Student: The target is a DUF7344 domain-containing protein, with this sequence: METLTLEAEFEPEAVDRILSALAHEHNRSVLNYFRNSSESRASLDDLADHVATEETSSGLESSEQVAVHLHHAGLPKIADAGILDYDPRTKTARNRDHPLLASSELLAVA

The starting design is an 89-residue minibinder: SAREARLMRNFASNIERVMDKLDLPPEKAVGAIVAFLVIGSPEVARKMKGEVVERVMKRFPGADREALARVFDETFDKELRELEAFRGR

The two are predicted to dock like this:
């Protein structure tokens, strides 16, 4: 059982980072992209296209507007939470197989 | 056990944090809480059904207690299956 590692991720500061990442629907869409993908990497532009194409709640944002927000806020928050890696120099996100990605319910929260 | 007691204290705090941060209606709040607790420890999460329902009812006094309990059970079973599949990959 991997409870010790997950226990550390359930300390208050770690939980706050995870919840902050999940609070924005763009970030939930990015995490769902990786949950449903066999690939471990994605570029910022690919993620922004995915988010803009889904039209889940905002629906009116261009992929360029989404990319700006993901680059400066969204992906850094996901990385601070330890869910994905994001390299802002190469604008590449990488899947870390965080157990959060197992959950369809948590990533569907609106 | 002392470890289990620590987890239950942290999980109780995390129930409140989920509701504070995600601003969900009560049934969705139960679902999100359950998913979050199962990832941490399914064994401890199972023992916390009463506490989850009571804390959500306290924030949403008009909610249907039996509906919340059903959402807990259904979400728990679903999320446990998803976590087990993820771990077995």
């Amino acid at each position: 059982m991997e409870t010790l590692t997950l226990e550390a991720e359930f300390e208050p500061e770690a939980v706050d980072r995870i919840l902050s990442a999940l609070a924005h629907e763009h970030n939930r869409s990015v995490l769902n992209y990786f949950r449903n993908s066999s690939e471990s990497r994605a570029s910022l532009d690919d993620l922004a296209d995915h988010v803009a194409t889904e039209e889940t709640s905002s629906g009116l944002e261009s992929s360029e507007q989404v990319a700006v927000h993901l680059h400066h806020a969204g992906l850094p928050k996901i990385a601070d939470a330890g869910i994905l890696d994001y390299d802002p120099r190469t604008k590449t996100a990488r899947n870390r197989d965080h157990p959060l990605l197992a959950s369809s319910e948590l990533l569907a929260v609106a | 056990s002392a470890r289990e007691a620590r987890l239950m204290r942290n999980f109780a705090s995390n129930i409140e944090r989920v509701m504070d941060k995600l601003d969900l209606p009560p049934e969705k709040a139960v679902g999100a809480i359950v998913a979050f607790l199962v990832i941490g420890s399914p064994e401890v999460a199972r023992k916390m059904k009463g506490e989850v329902v009571e804390r959500v009812m306290k924030r949403f006094p008009g909610a249907d207690r039996e509906a919340l309990a059903r959402v807990f059970d259904e979400t728990f079973d679903k999320e446990l299956r998803e976590l087990e599949a993820f771990r077995g990959r």

What does its site on the target look like?

Tutor: It is mostly helical. The target offers hydrophobic side chains, including F10, V15, L19 and L106, along with the charged E7, D16 and R35 and a mixed stretch from D97 to E105. The binder meets them mainly with helices 1, 2 and 4. Every structure and binding effect we discuss is computed, not measured.

Student: The start is our current lead. Give me a call on the binder swap R89N: keep, cut, or indifferent?

Tutor: Indifferent; predicted binding is flat, so the lead stays. R89, the binder's last residue, forms a salt bridge with target D97, while asparagine makes no lasting contact. That bridge seems to be worth little.

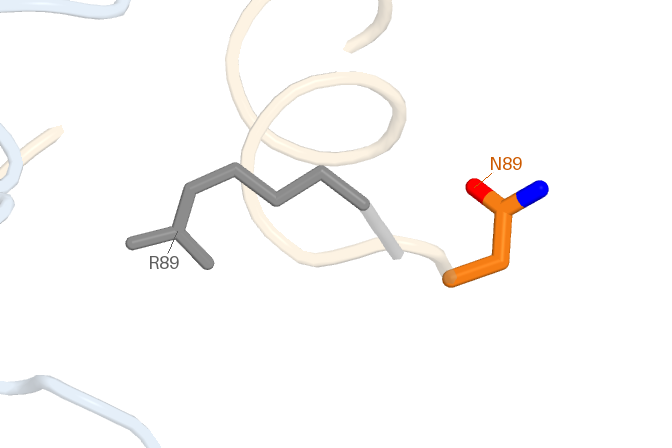
R89N, with the old binder laid onto the new pose, the old side chain gray and the new one orange; target residues, blue in other close-ups, are too distant to be drawn. The close-ups each come from a single predicted structure, whose polar contacts are dashed; some don't hold up in repeat predictions, and the text doesn't count them.

Student: Characterise the binding outcome of E82I.

Tutor: Impaired binding is predicted. On helix 4, E82 forms a salt bridge with target R35 and hydrogen bonds to the side chain and backbone of target S104. Isoleucine can do neither, and its packing against target A102 seems a poor exchange, even with binder E79 picking up a bond to S104.

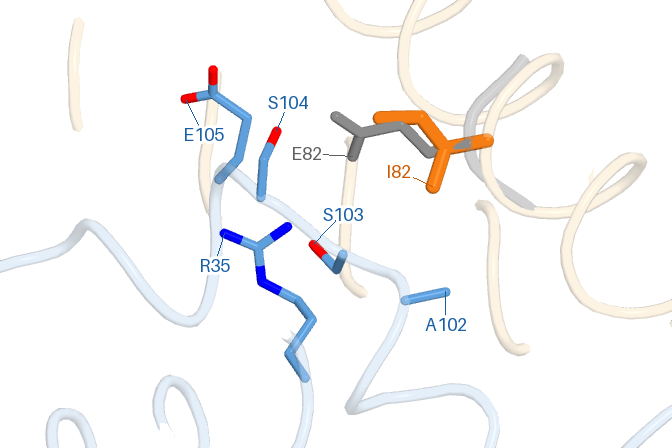
E82I beside target R35 and A102 to E105.

Student: If a design with R3E, N10M and G40L were built, would it beat the current lead?

Tutor: Probably not; they are predicted to be even, so none is kept. On helix 1, position 3 loses its salt bridge to target E7, while M10 comes to rest against that glutamate. On helix 2, L40 reaches target L6 and F10. Gains and losses may cancel, or each may be small.

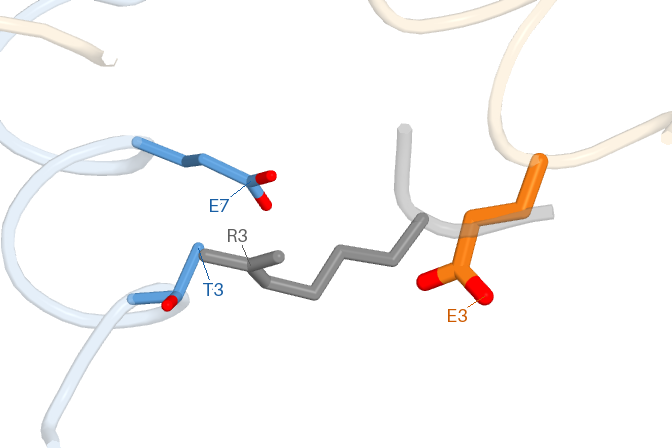
R3E with target T3 and E7.

Student: Would the binder bind better or worse after V18I, F36L and R87L?

Tutor: Better, by prediction, and this becomes the current lead. Binder I18 touches target L19 as valine does, and L36 on helix 2 keeps phenylalanine's partners, target F10, V15 and L106. Position 87 goes from grazing the target to no stable contact. These contacts don't explain the gain or single out a swap.

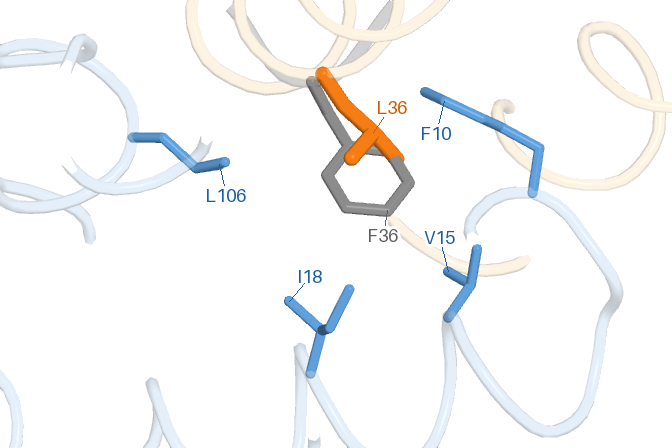
F36L among target F10, V15, I18 and L106.

Student: Is A35V deleterious to binding?

Tutor: Yes, severely so in the prediction. A35 on helix 2 sits against target E105 and L106. Valine keeps both and adds target S103, but binder E79 and F86 lose packing with target E105 and L101, respectively. The likely reading is a space that fits a methyl group, where a branched side chain disturbs nearby contacts.

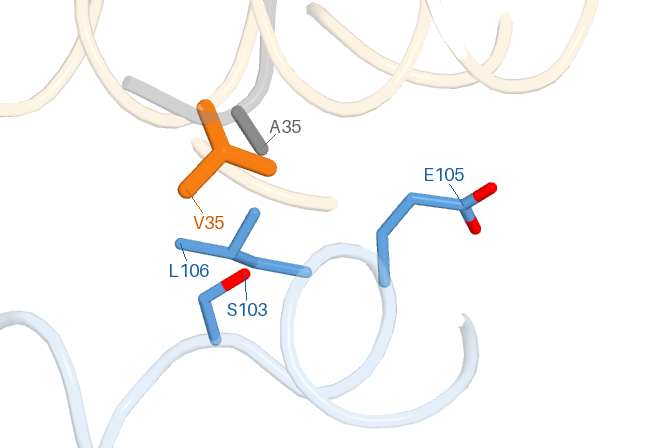
A35V with target S103, E105 and L106.

Student: Keep, cut, or indifferent on R89K?

Tutor: Indifferent; computed binding is level, and arginine stays. Lysine retains the positive charge but not the salt bridge to target D97, which again looks dispensable.

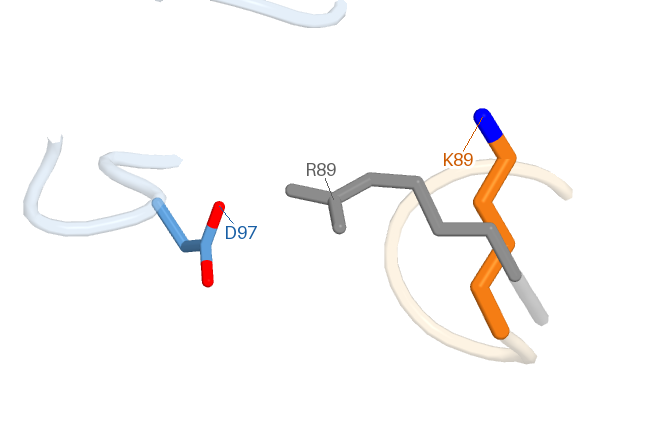
R89K and target D97.

Student: How would you characterise binding after E82H?

Tutor: Impaired, the prediction says. Histidine only brushes target R35, A102 and S104, so glutamate's salt bridge and hydrogen bonds are gone. Being polar is apparently not enough here; a carboxylate can both pair with arginine and accept hydrogen bonds.

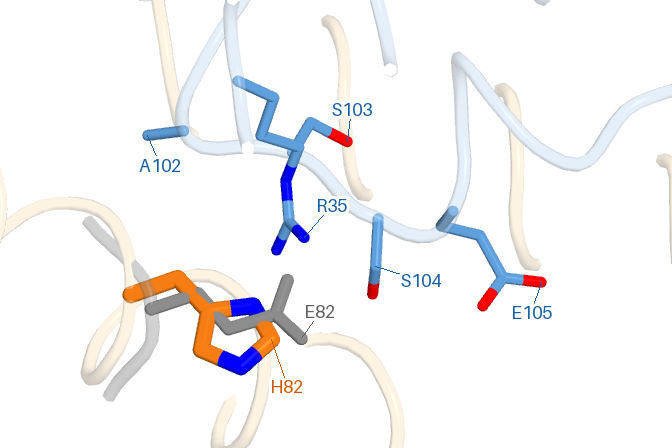
E82H beside target R35 and A102 to E105.

Student: Would an E79R design beat the current lead?

Tutor: Probably not; it is predicted to fall short. E79 on helix 4 lies near the like-charged target E105, yet hydrogen bonds to that residue's backbone and to target S103. Arginine gives up those bonds for a salt bridge with E105, while binder K78 loses its own bridge there and binder T75 its packing. Fixing the apparent charge clash seems to cost more than it earns.

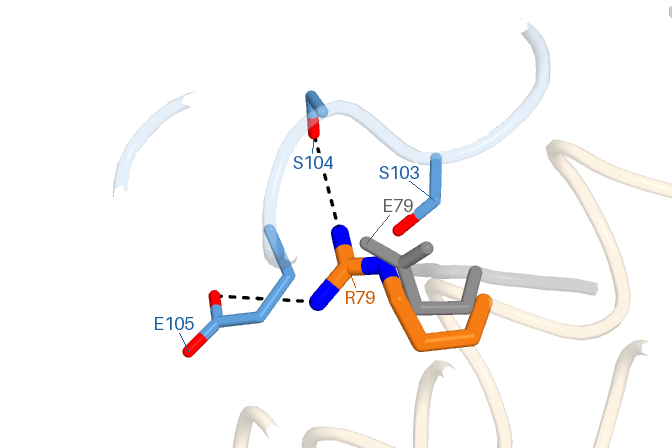
E79R with target S103, S104 and E105.

Student: Better or worse after F86L?

Tutor: Much worse, as modelled. F86 on helix 4 spreads its ring across target D97, H98, L101 and A102. Leucine keeps D97 and A102 and touches target P99, but loses H98 and L101. This patch appears to want a broad, flat side chain.

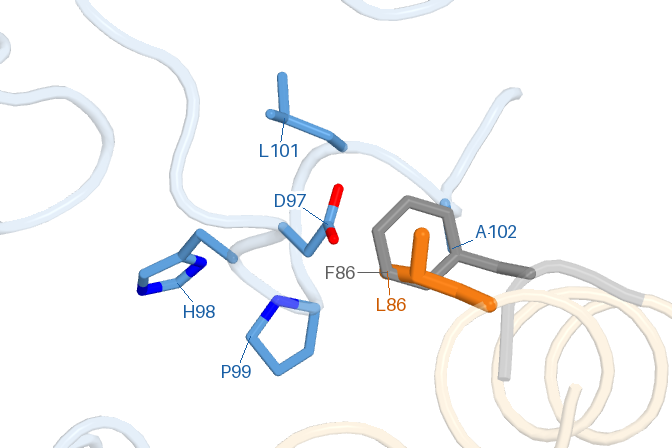
F86L against target D97 to A102.

Student: Is F86V deleterious?

Tutor: Yes, the predicted loss is large. Of the ring's partners, valine reaches only target A102. As with leucine, hydrophobic character seems insufficient without phenylalanine's size and shape.

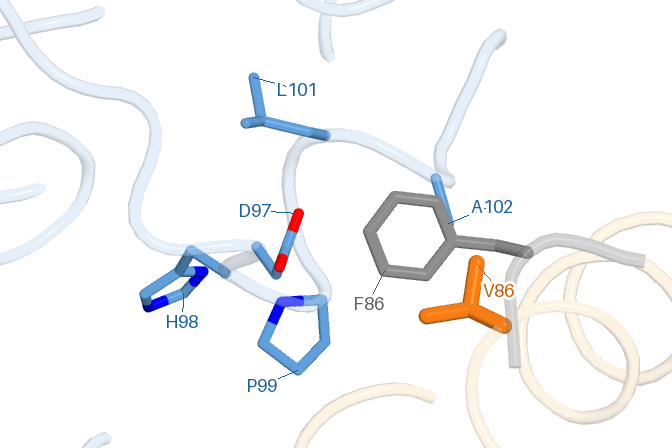
F86V against target D97 to A102.

Student: Give me a call on S13V, G40L and E82K together.

Tutor: Cut; predicted binding worsens sharply. Binder position 13 stays off the interface, and L40 touches target F10 while binder L36 loses it. K82 keeps a hydrogen bond to target S104 but replaces the partner of target R35 with a like charge. That reversal is a plausible culprit, though the three swaps aren't separated.

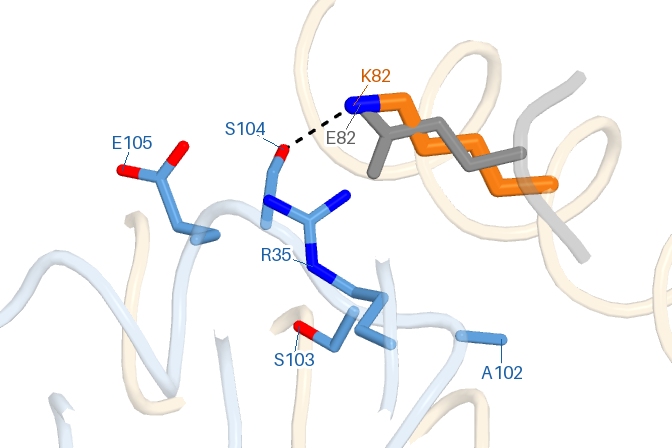
E82K beside target R35 and A102 to E105.

Student: Characterise the outcome of K78Y.

Tutor: Weaker predicted binding. K78 on helix 4 forms a salt bridge with target E105, whereas tyrosine merely skims target S104. Binder T75 also loses its contact with E105. A positive charge probably suits this spot beside the target's glutamate.

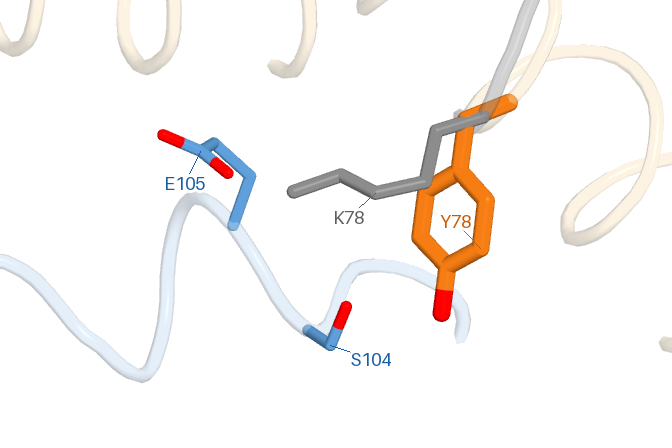
K78Y with target S104 and E105.

Student: Assuming I18V were built, would it beat the current lead?

Tutor: Most likely, yes; predicted binding improves, making it the current lead. This restores the starting valine on helix 1. Either residue touches target L19, but with valine binder L22 also reaches target A23, perhaps because the helix settles closer. The earlier gain therefore probably comes from F36L, R87L or both, and both stay.

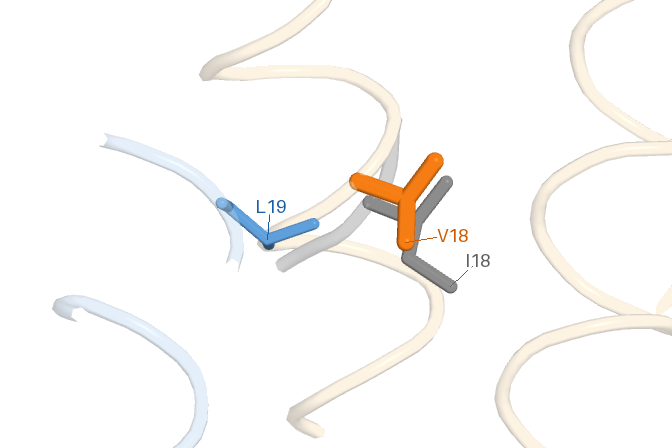
I18V and target L19.

Student: Would binding be better or worse after N14A?

Tutor: Better, in the prediction, and the current lead now carries it. N14 on helix 1 hydrogen bonds to the backbone of target F10 and touches target V15. Alanine keeps only the V15 contact, while binder N10 gains packing with target F10, and binder R17 with V15. Alanine favors helices and is easier to bury than an amide, which may outweigh the lost bond.

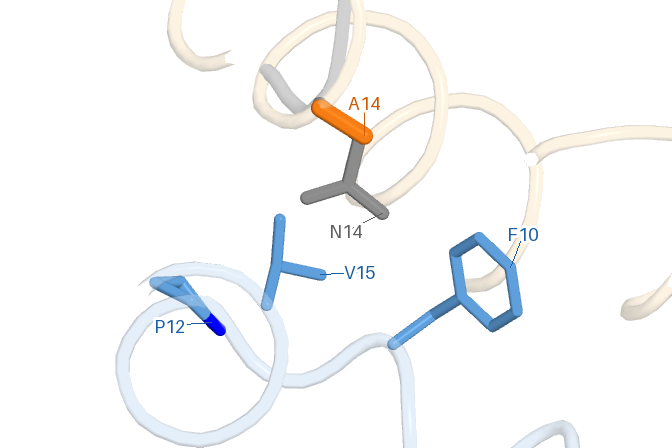
N14A with target F10, P12 and V15.

Student: Is R17V deleterious to binding?

Tutor: Yes, it is predicted to be. R17 on helix 1 lies along target P12, V15 and D16, forming a salt bridge with D16. Valine touches target V15 and L19 and has no charge, and binder L22 and L24 lose contacts too. Arginine's length and charged tip both seem useful.

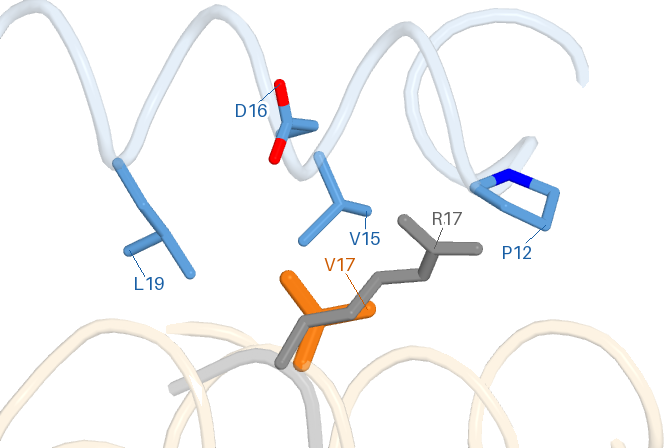
R17V with target P12, V15, D16 and L19.

Student: What is your call on L36F, A67E and E82K?

Tutor: Cut; computed binding worsens. F36 adds target V15 and I18 to leucine's contacts, and binder position 67 has no stable contact either way. K82 again loses the bridge to target R35 and the bond to the backbone of target S104. That fits the other losses at position 82, so this design cannot settle leucine versus phenylalanine at 36.

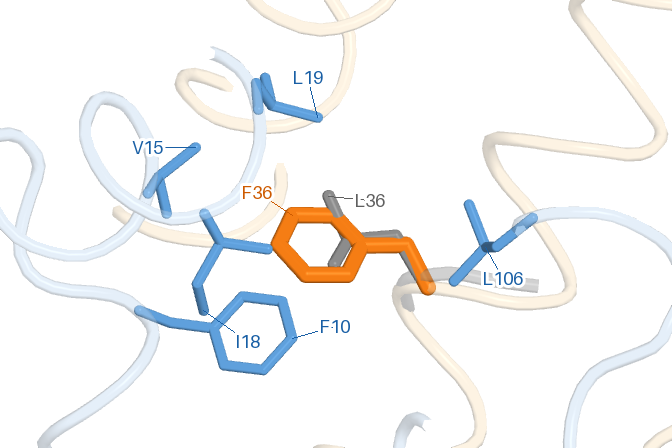
L36F among target F10, V15, I18, L19 and L106.

Student: Characterise binding with G40P.

Tutor: Greatly impaired, by prediction. G40 only grazes target L4 and F10; proline makes no lasting contact, and binder N10 loses target F10. Those small changes hardly explain the drop. Proline lacks the backbone hydrogen a helix uses for bonding, so it may distort helix 2.

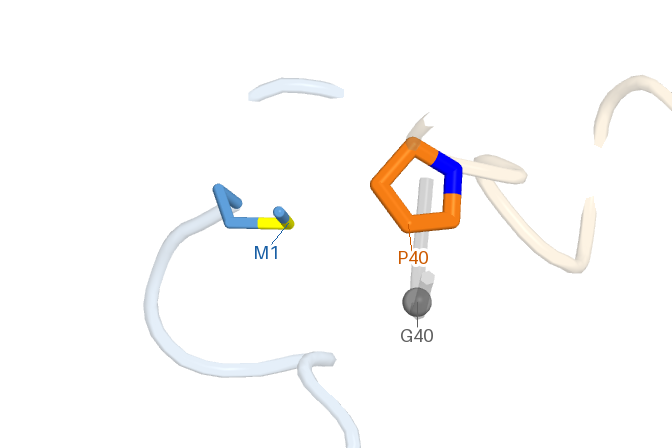
G40P and target M1, with the old binder laid onto the new pose.

Student: Would a design with I39R, E79D and L87Y beat the current lead?

Tutor: Probably not; it is expected to fall far short. I39 on helix 2 nestles against target L6, P99 and L100. Arginine adds hydrogen bonds to the target backbone but brings a charge into that nonpolar patch. The shorter D79 loses the bonds to target S103 and E105. Y87 bonds to the backbone of target D97 and touches P99, while binder F86 loses target H98 and P99. Any of the three could contribute.

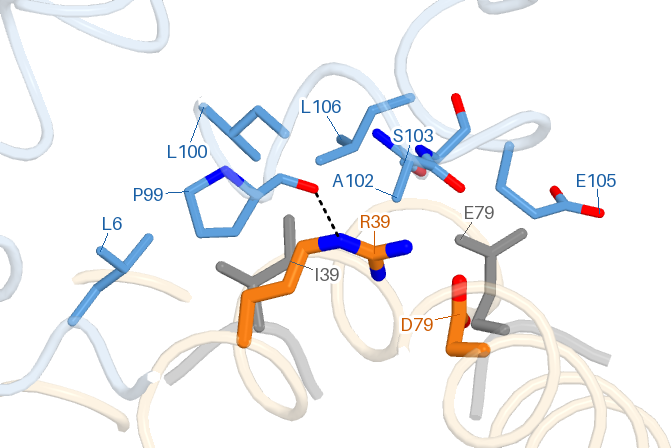
I39R and E79D with target L6, P99, L100, A102, S103, E105 and L106.

Student: And on the current lead, better or worse after R89K?

Tutor: Neither; predicted binding is similar, so the lead is unchanged. The bridge to target D97 disappears again, and binder N10 gains a hydrogen bond to target E11, with no evident net effect.

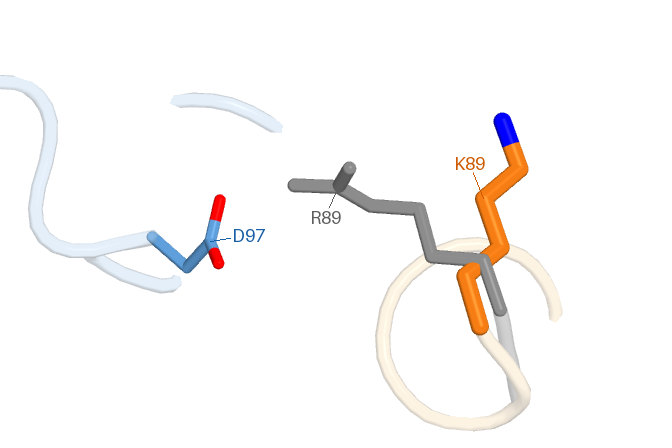
R89K with target D97.

Student: Which design is best overall?

Tutor: The one carrying N14A, F36L and R87L, predicted to bind far better than the start, with a confidently modelled interface. Its sequence is: SAREARLMRNFASAIERVMDKLDLPPEKAVGAIVALLVIGSPEVARKMKGEVVERVMKRFPGADREALARVFDETFDKELRELEAFLGR

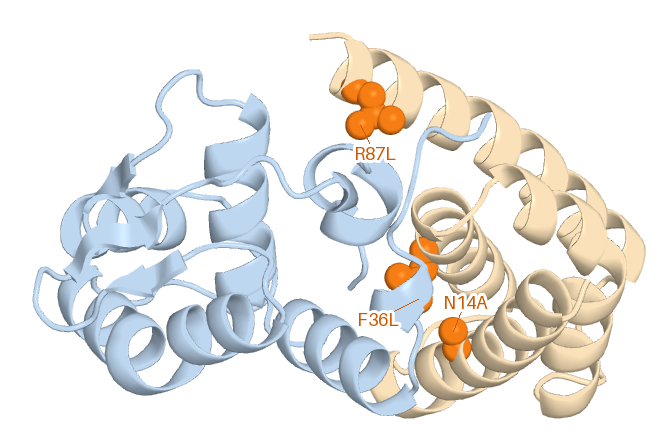
The whole final complex, with the target pale blue, the binder pale orange and side chains that differ from the start as orange spheres.

Student: So what does this target want from a binder?

Tutor: On helices 1 and 2, the predictions favor modest nonpolar side chains: alanine at 14 against target V15, valine at 18 against target L19, and alanine at 35 against target E105 and L106. Binder L36 and I39 cover further hydrophobic surface, though neither is tested alone, and binder R17 supplies reach and charge for target D16.

On helix 4, they favor lysine at 78 for target E105, glutamate at 79 for target S103 and the E105 backbone, glutamate at 82 for target R35 and S104, and phenylalanine at 86 across target D97 to A102. Binder position 89 appears tolerant.

They argue against extra bulk at 18 or 35, proline at 40, smaller aliphatic residues at 86, and trading away the charged side chains at 17, 78, 79 and 82, even when the replacement makes new contacts.